Mutating a minibinder against archaeal ferrous iron transport protein A

Target, ferrous iron transport protein A from Archaea: MIKNIIPLLNLREGKEGKIVELRGGFGFQRKIRVMGLREGKKIRIVSIQPAGGPITIEAEGNMVTIGRGMAQRIFVEVE

Starting minibinder, 66 residues: MSEEERRKRKLILFVPSEPSEEEWEGYVRAAREVARKFGGRIRKVDPREIDGDSFELTVEIEDANQ

Predicted starting complex, target first:
């Protein structure tokens, strides 16, 4: 079965994915880890603001809202 | 974990420094929508600077059944 890896930006509200790739330098990856996000972490989309607005995700009971610039650097595996 | 910790939800907004009015409004809408979806209200907003290019805004959302 082919596993699908998509940008976080393509994940729809309410859907889950597992983080498999973070495209950024150490500063970006440090910020992501402070948010409680890292490769292997399951996340769920809580809300997506329209017109290029920020995206809110939930991981292990914590909620984080990030801009699309950061979100485009996060790739998730969906089944 | 304490039951009080489970009654409060934390939402962390990573806002870029010097956001445009549109960017800022987007984060405000996101926080309000989260509060609505979890049946709570925004109780506290504590800004903290992260590095020189972003701010962490910790927003506490109280459980609506308090």
């Amino acid at each position: 079965m082919i596993k699908n890896i998509i940008p976080l930006l393509n994940l729809r509200e309410g859907k889950e994915g597992k983080i498999v790739e973070l495209r950024g330098g150490f500063g970006f990856q440090r910020k992501i880890r402070v948010m409680g996000l890292r490769e292997g972490k399951k996340i769920r989309i809580v809300s997506i603001q329209p017109a290029g607005g920020p995206i809110t995700i939930e991981a292990e009971g914590n909620m984080v809202t990030i801009g699309r610039g950061m979100a485009q650097r996060i790739f998730v595996e969906v089944e | 974990m304490s039951e009080e910790e489970r009654r409060k939800r934390k939402l962390i907004l990573f806002v870029p420094s010097e956001p445009s009015e549109e960017e800022w409004e987007g984060y405000v809408r996101a926080a309000r929508e989260v509060a609505r979806k979890f049946g709570g209200r925004i109780r506290k907003v504590d800004p903290r600077e992260i590095d020189g290019d972003s701010f962490e805004l910790t927003v506490e959302i109280e459980d609506a059944n308090q």

The site centers on a target strand containing Met63, Val64 and Thr65, which pairs with the binder's first strand through backbone hydrogen bonds. The binder's first helix lies against the target's Gln49, Pro54 and Thr56. A target helix supplies nonpolar Met35 and basic Arg30 and Lys31, the last two forming salt bridges with the binder's Asp51 and Asp53.

Every complex here is modeled, and every binding outcome is predicted from those models rather than measured. Each design is made from the best design so far, initially the starting sequence.

1. Y27F is predicted to be tolerated, with no clear gain, and is not kept. Tyr27, in the binder's first helix, rests on the target's Pro54 and Thr65 and hydrogen-bonds to the Gly67 backbone. Phenylalanine gives up that bond, retains the packing and also meets the target's Ile66, suggesting that the hydroxyl is dispensable.

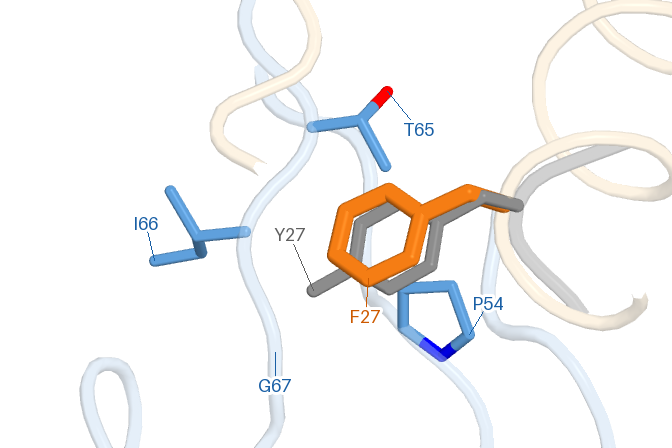
Y27F beside the target's Pro54, Thr65, Ile66 and Gly67, with the old side chain gray, the new one orange and target residues blue. These views use one predicted model apiece and draw its polar contacts as dashes; the text follows the consensus of the predictions, so the two can differ.

2. K10E ranks about level with the start and is set aside. Lys10, on the binder's first strand, shares a backbone hydrogen bond with the target's Met63, whereas glutamate only grazes that residue. Neither the lost bond nor the reversed charge appears to cost much.

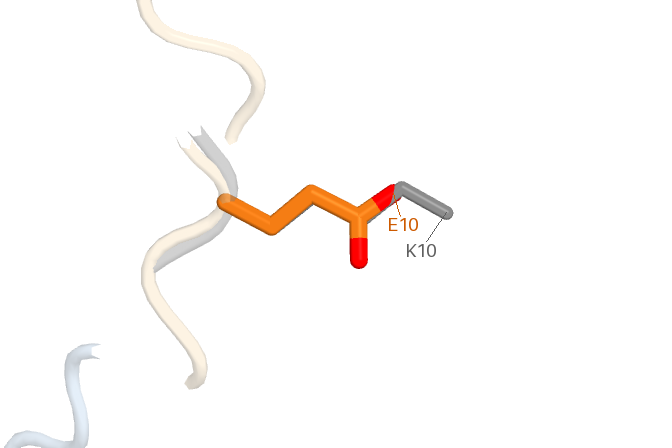
K10E, with no target residue near enough to draw.

3. A30M is computed to be strongly unfavorable. Ala30, in the binder's helix, sits against the target's Gln49; with methionine, the binder cannot be reliably placed on the target. A long side chain probably does not fit where the helix approaches so closely.

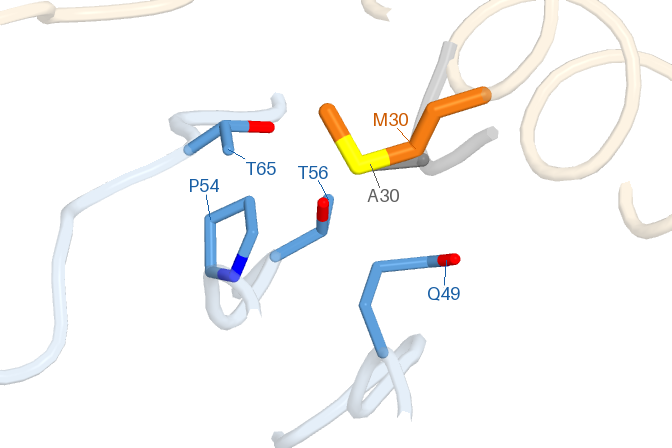
A30M with the target's Gln49, Pro54, Thr56 and Thr65.

4. R29K is computed to be neutral and is not retained. Arg29 of the binder's helix merely brushes the target's Gln49 and Pro50, and lysine brushes Gln49 alone. Keeping a positive charge at this peripheral position seems to disturb little.

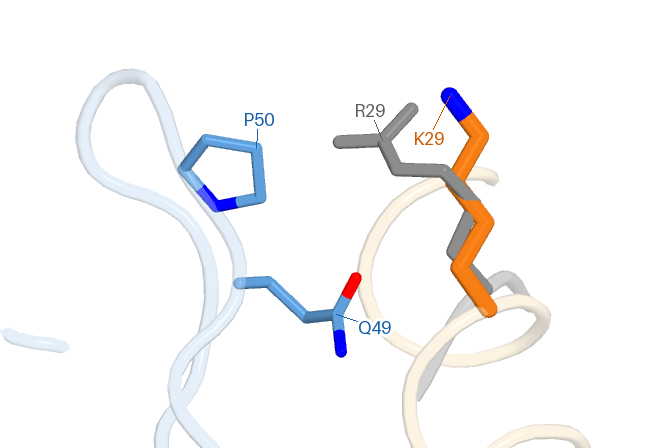
R29K near the target's Gln49 and Pro50.

5. L11W+Y27N+S54W ranks far worse than the start. Originally, the binder's Leu11 lies on the target's Met63 and Val64, its Tyr27 covers Pro54 and Thr65, and its Ser54 skims Lys31. The mutant yields no dependable complex. Crowding by Trp11 or loss of the ring at 27 could be responsible, but the effects cannot be separated.

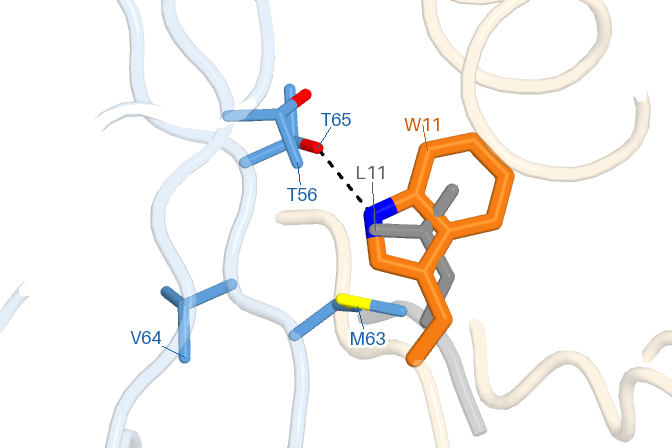
L11W with the target's Thr56, Met63, Val64 and Thr65.

6. A30K is predicted to be severely damaging. A long, charged side chain replaces the binder's methyl group against the target's Gln49, and the binding arrangement becomes uncertain. Since nonpolar methionine fares similarly, size is a likelier cause than charge.

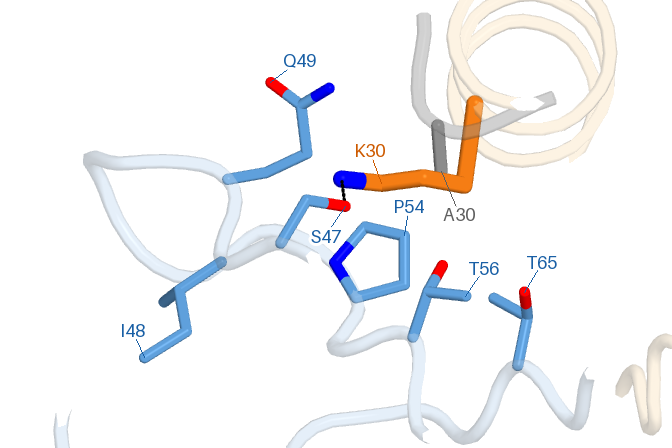
A30K among the target's Ser47, Ile48, Gln49, Pro54, Thr56 and Thr65.

7. I12L leaves the ranking essentially unchanged, so the start remains the best design so far. Either residue at this position in the binder's first strand makes backbone hydrogen bonds with the target's Met63 and Thr65. Main-chain pairing is apparently indifferent to the choice between these isomers.

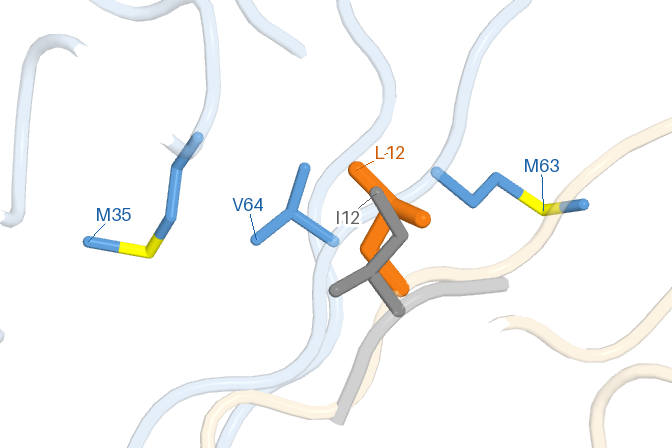
I12L beside the target's Met35, Met63 and Val64.

8. Y27I is expected to give a much weaker binder. Where the binder's tyrosine lay across the target's Pro54 and Thr65 and bonded to Gly67, isoleucine leaves no trustworthy model of the interface. Phenylalanine is tolerated, so the position seems to need a flat aromatic ring, a common partner for proline, beyond simple hydrophobicity.

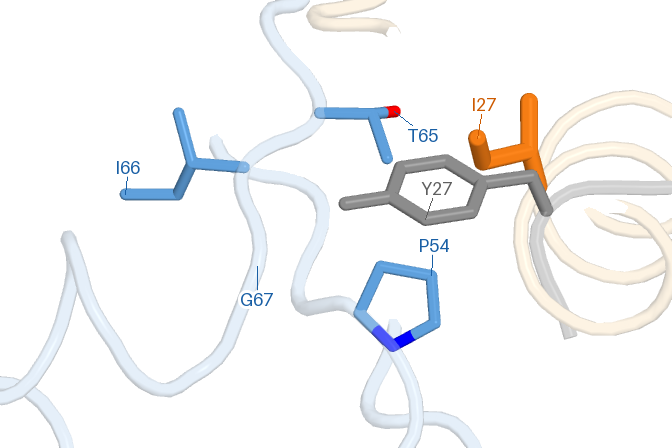
Y27I with the target's Pro54, Thr65, Ile66 and Gly67.

9. K10S is predicted to be tolerated and is not carried forward. Like glutamate, serine trades the backbone hydrogen bond to the target's Met63 for a glancing contact. Basic, acidic and small polar residues all rank alike, implying that this binder side chain contributes little.

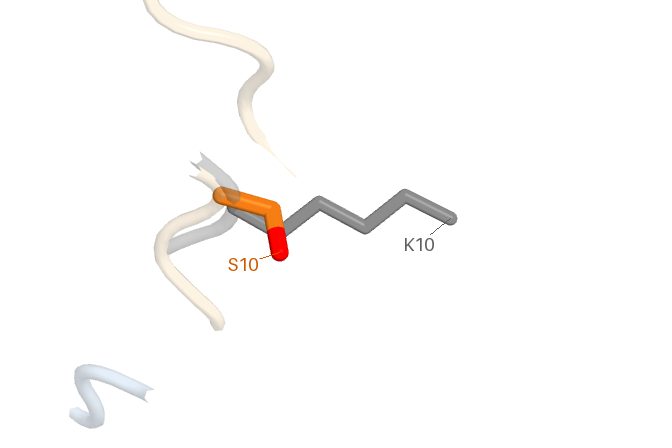
K10S, with no target residue within drawing distance.

10. I12F+A30L+D53E is computed to be highly unfavorable. The original binder residues provide, respectively, strand pairing with the target's Met63 and Thr65, packing against Gln49 and a salt bridge to Lys31. The new contacts cannot be established. Leu30 is the natural suspect, given the other large residues tried there, though it is not tested alone.

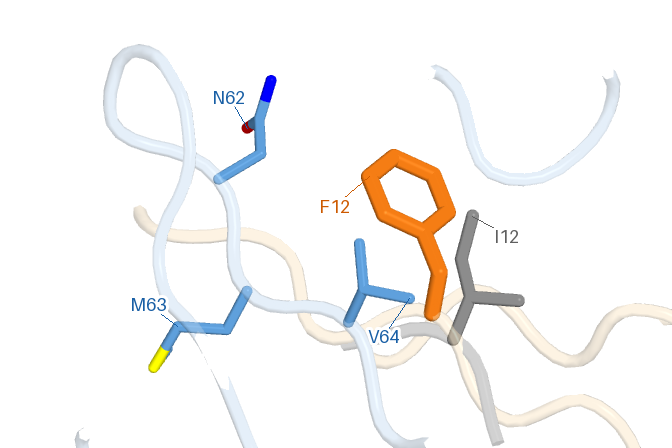
I12F near the target's Asn62, Met63 and Val64.

11. Y27L+A30L+D51S ranks far below the start. The binder loses its ring over the target's Pro54, gains bulk beside the target's Gln49 and gives up the carboxylate that paired with the target's Arg30. No convincing complex emerges. Earlier single mutations at 27 and 30 suggest that either leucine might be enough to cause this.

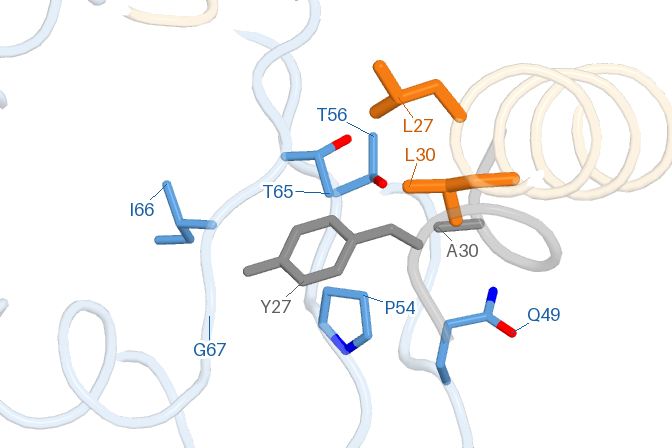
Y27L+A30L with the target's Gln49, Pro54, Thr56, Thr65, Ile66 and Gly67.

12. G26F+R29Q+V34H is predicted to be very damaging. In the binder's helix, Gly26 and Arg29 only skirt the surface around the target's Gln49, while Val34 nestles against the target's Thr56 and Met63. The mutant's placement is unresolved. New rings at 26 or 34 may keep the helix from seating, but no one mutation can be blamed.

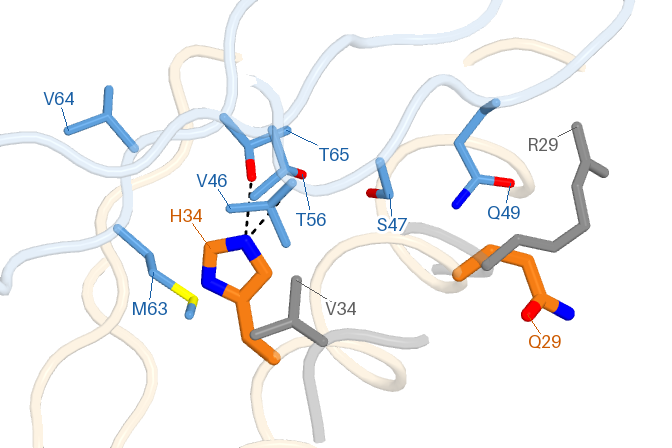
R29Q+V34H with target residues including Gln49, Thr56 and Met63.

13. L13V+K37R+D51G is expected to be a weaker binder than the start. The binder's Val13 still meets the target's Thr65, and its Arg37 preserves the salt bridge to the target's Glu13 and the hydrogen bond to the Val46 backbone. Gly51, in a binder loop, loses the salt bridge to the target's Arg30. That loss is the most visible explanation, although the other mutations may contribute.

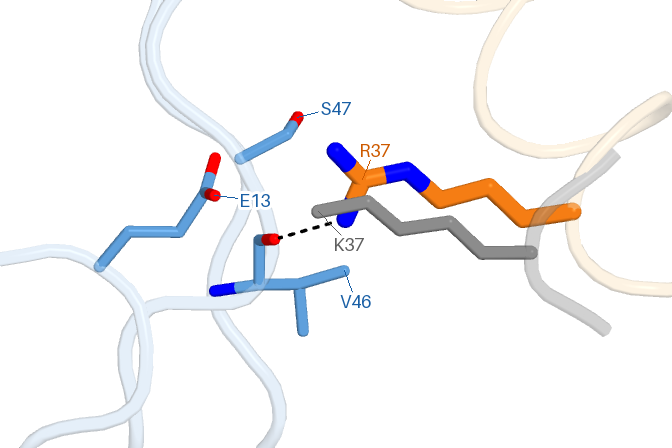
K37R beside the target's Glu13, Val46 and Ser47.

14. F14L is computed to be favorable and becomes the best design so far. Phe14, on the binder's first strand, contacts the target's Met35 and Val64. Leucine instead touches Lys31, Met35 and Met70, keeping the backbone bond to Thr65. Elsewhere, the binder's Ile12 reaches the target's Met35, and the target's Lys31 switches its salt bridge from the binder's Asp53 to Asp51. The smaller aliphatic side chain may fit better among the flexible methionines.

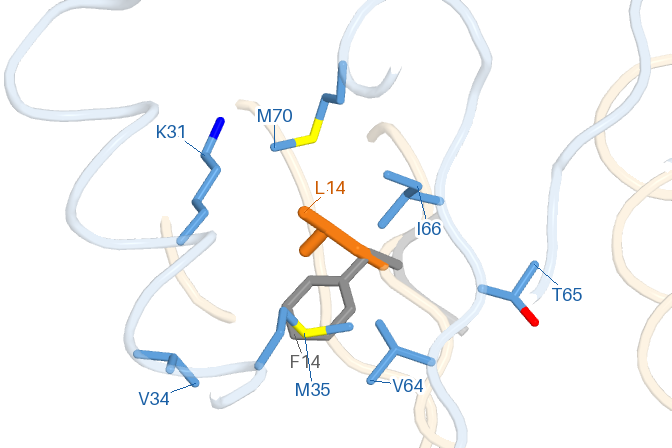
F14L among target residues including Lys31, Met35, Val64, Thr65 and Met70.

15. V34Q, added to F14L, ranks about the same and is not kept. Glutamine in the binder's helix lies against the target's Thr56 and Met63, as valine does. The binder's Lys37 loses its salt bridge to the target's Glu13, while the binder's Glu33 no longer touches the target's Ser47 or approaches Glu13. Lost attraction and relieved repulsion may roughly cancel.

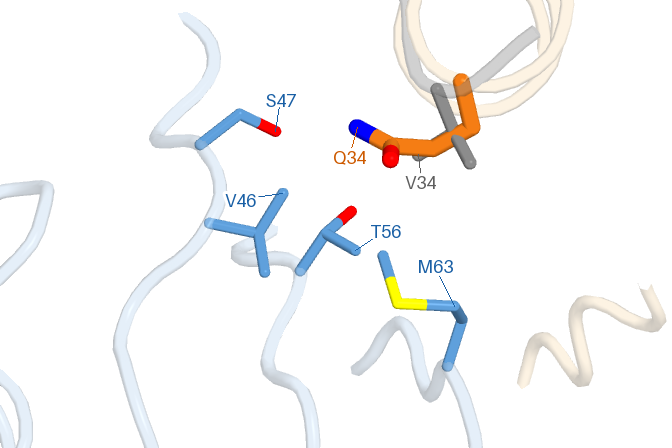
V34Q with the target's Val46, Ser47, Thr56 and Met63.

16. I12T+S54Y+E56Q, added to F14L, is predicted to be highly advantageous and is adopted. The binder's Thr12 preserves isoleucine's strand pairing and its contact with the target's Met35. On the binder's third strand, Ser54 had hydrogen-bonded to the target's Lys31; Tyr54 now lies against both Lys31 and Met70. The binder's Gln56 settles on Met35, which Glu56 hardly reached. The binder's Leu14 also shifts from the target's Lys31 to Ile66, and Asp53 regains its salt bridge to Lys31. Fuller coverage of the methionines, with less charge beside them, plausibly explains the gain, but the credit belongs to the set.

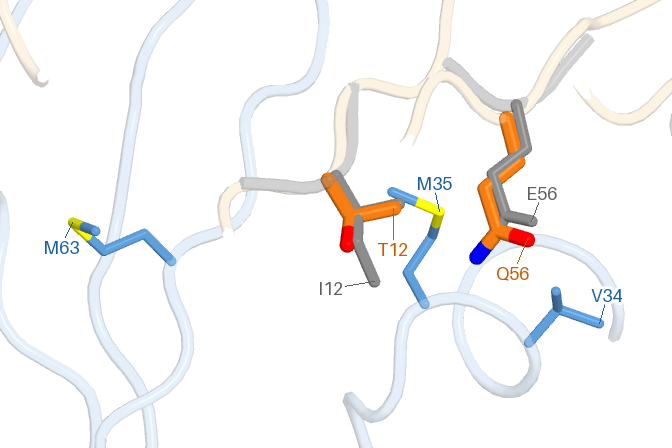
I12T+E56Q near the target's Val34, Met35 and Met63.

The best design overall carries I12T+F14L+S54Y+E56Q. It is expected to be a much stronger binder than the start, and its interface is modeled with confidence.

Final sequence: MSEEERRKRKLTLLVPSEPSEEEWEGYVRAAREVARKFGGRIRKVDPREIDGDYFQLTVEIEDANQ

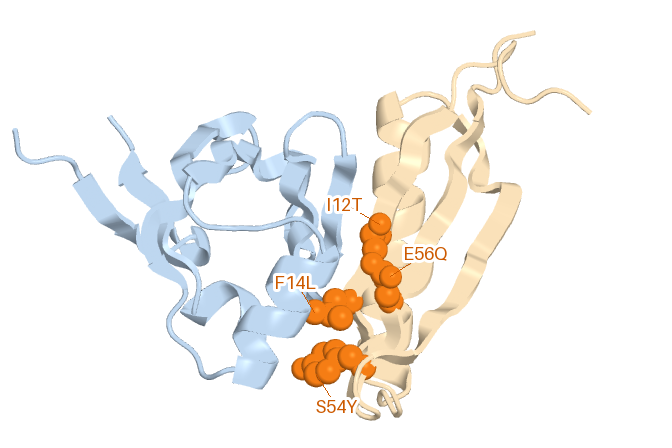
The final complex, with the target pale blue, the binder pale orange and side chains that differ from the start as orange spheres.

The predictions favor a binder strand that pairs with the target's Met63 and Thr65, with the binder's Leu11 and Leu13 packed along that segment. Binder position 12 maintains the pairing as isoleucine, leucine or threonine, and position 10 accepts varied polar residues. The gains come around the target's Met35 and Met70, where leucine is preferred to phenylalanine at binder position 14, and Thr12, Tyr54 and Gln56 are favored as a group.

On the binder's helix, the models favor an aromatic ring at 27 and a residue as small as alanine at 30, with valine or glutamine serving at 34. The best design also keeps aspartates at 51 and 53 opposite the target's Arg30 and Lys31. The clearest things to avoid are bulk at binder position 30 and loss of the ring at 27; removing the charge at 51 also looks unfavorable, though that evidence comes only from combined mutations.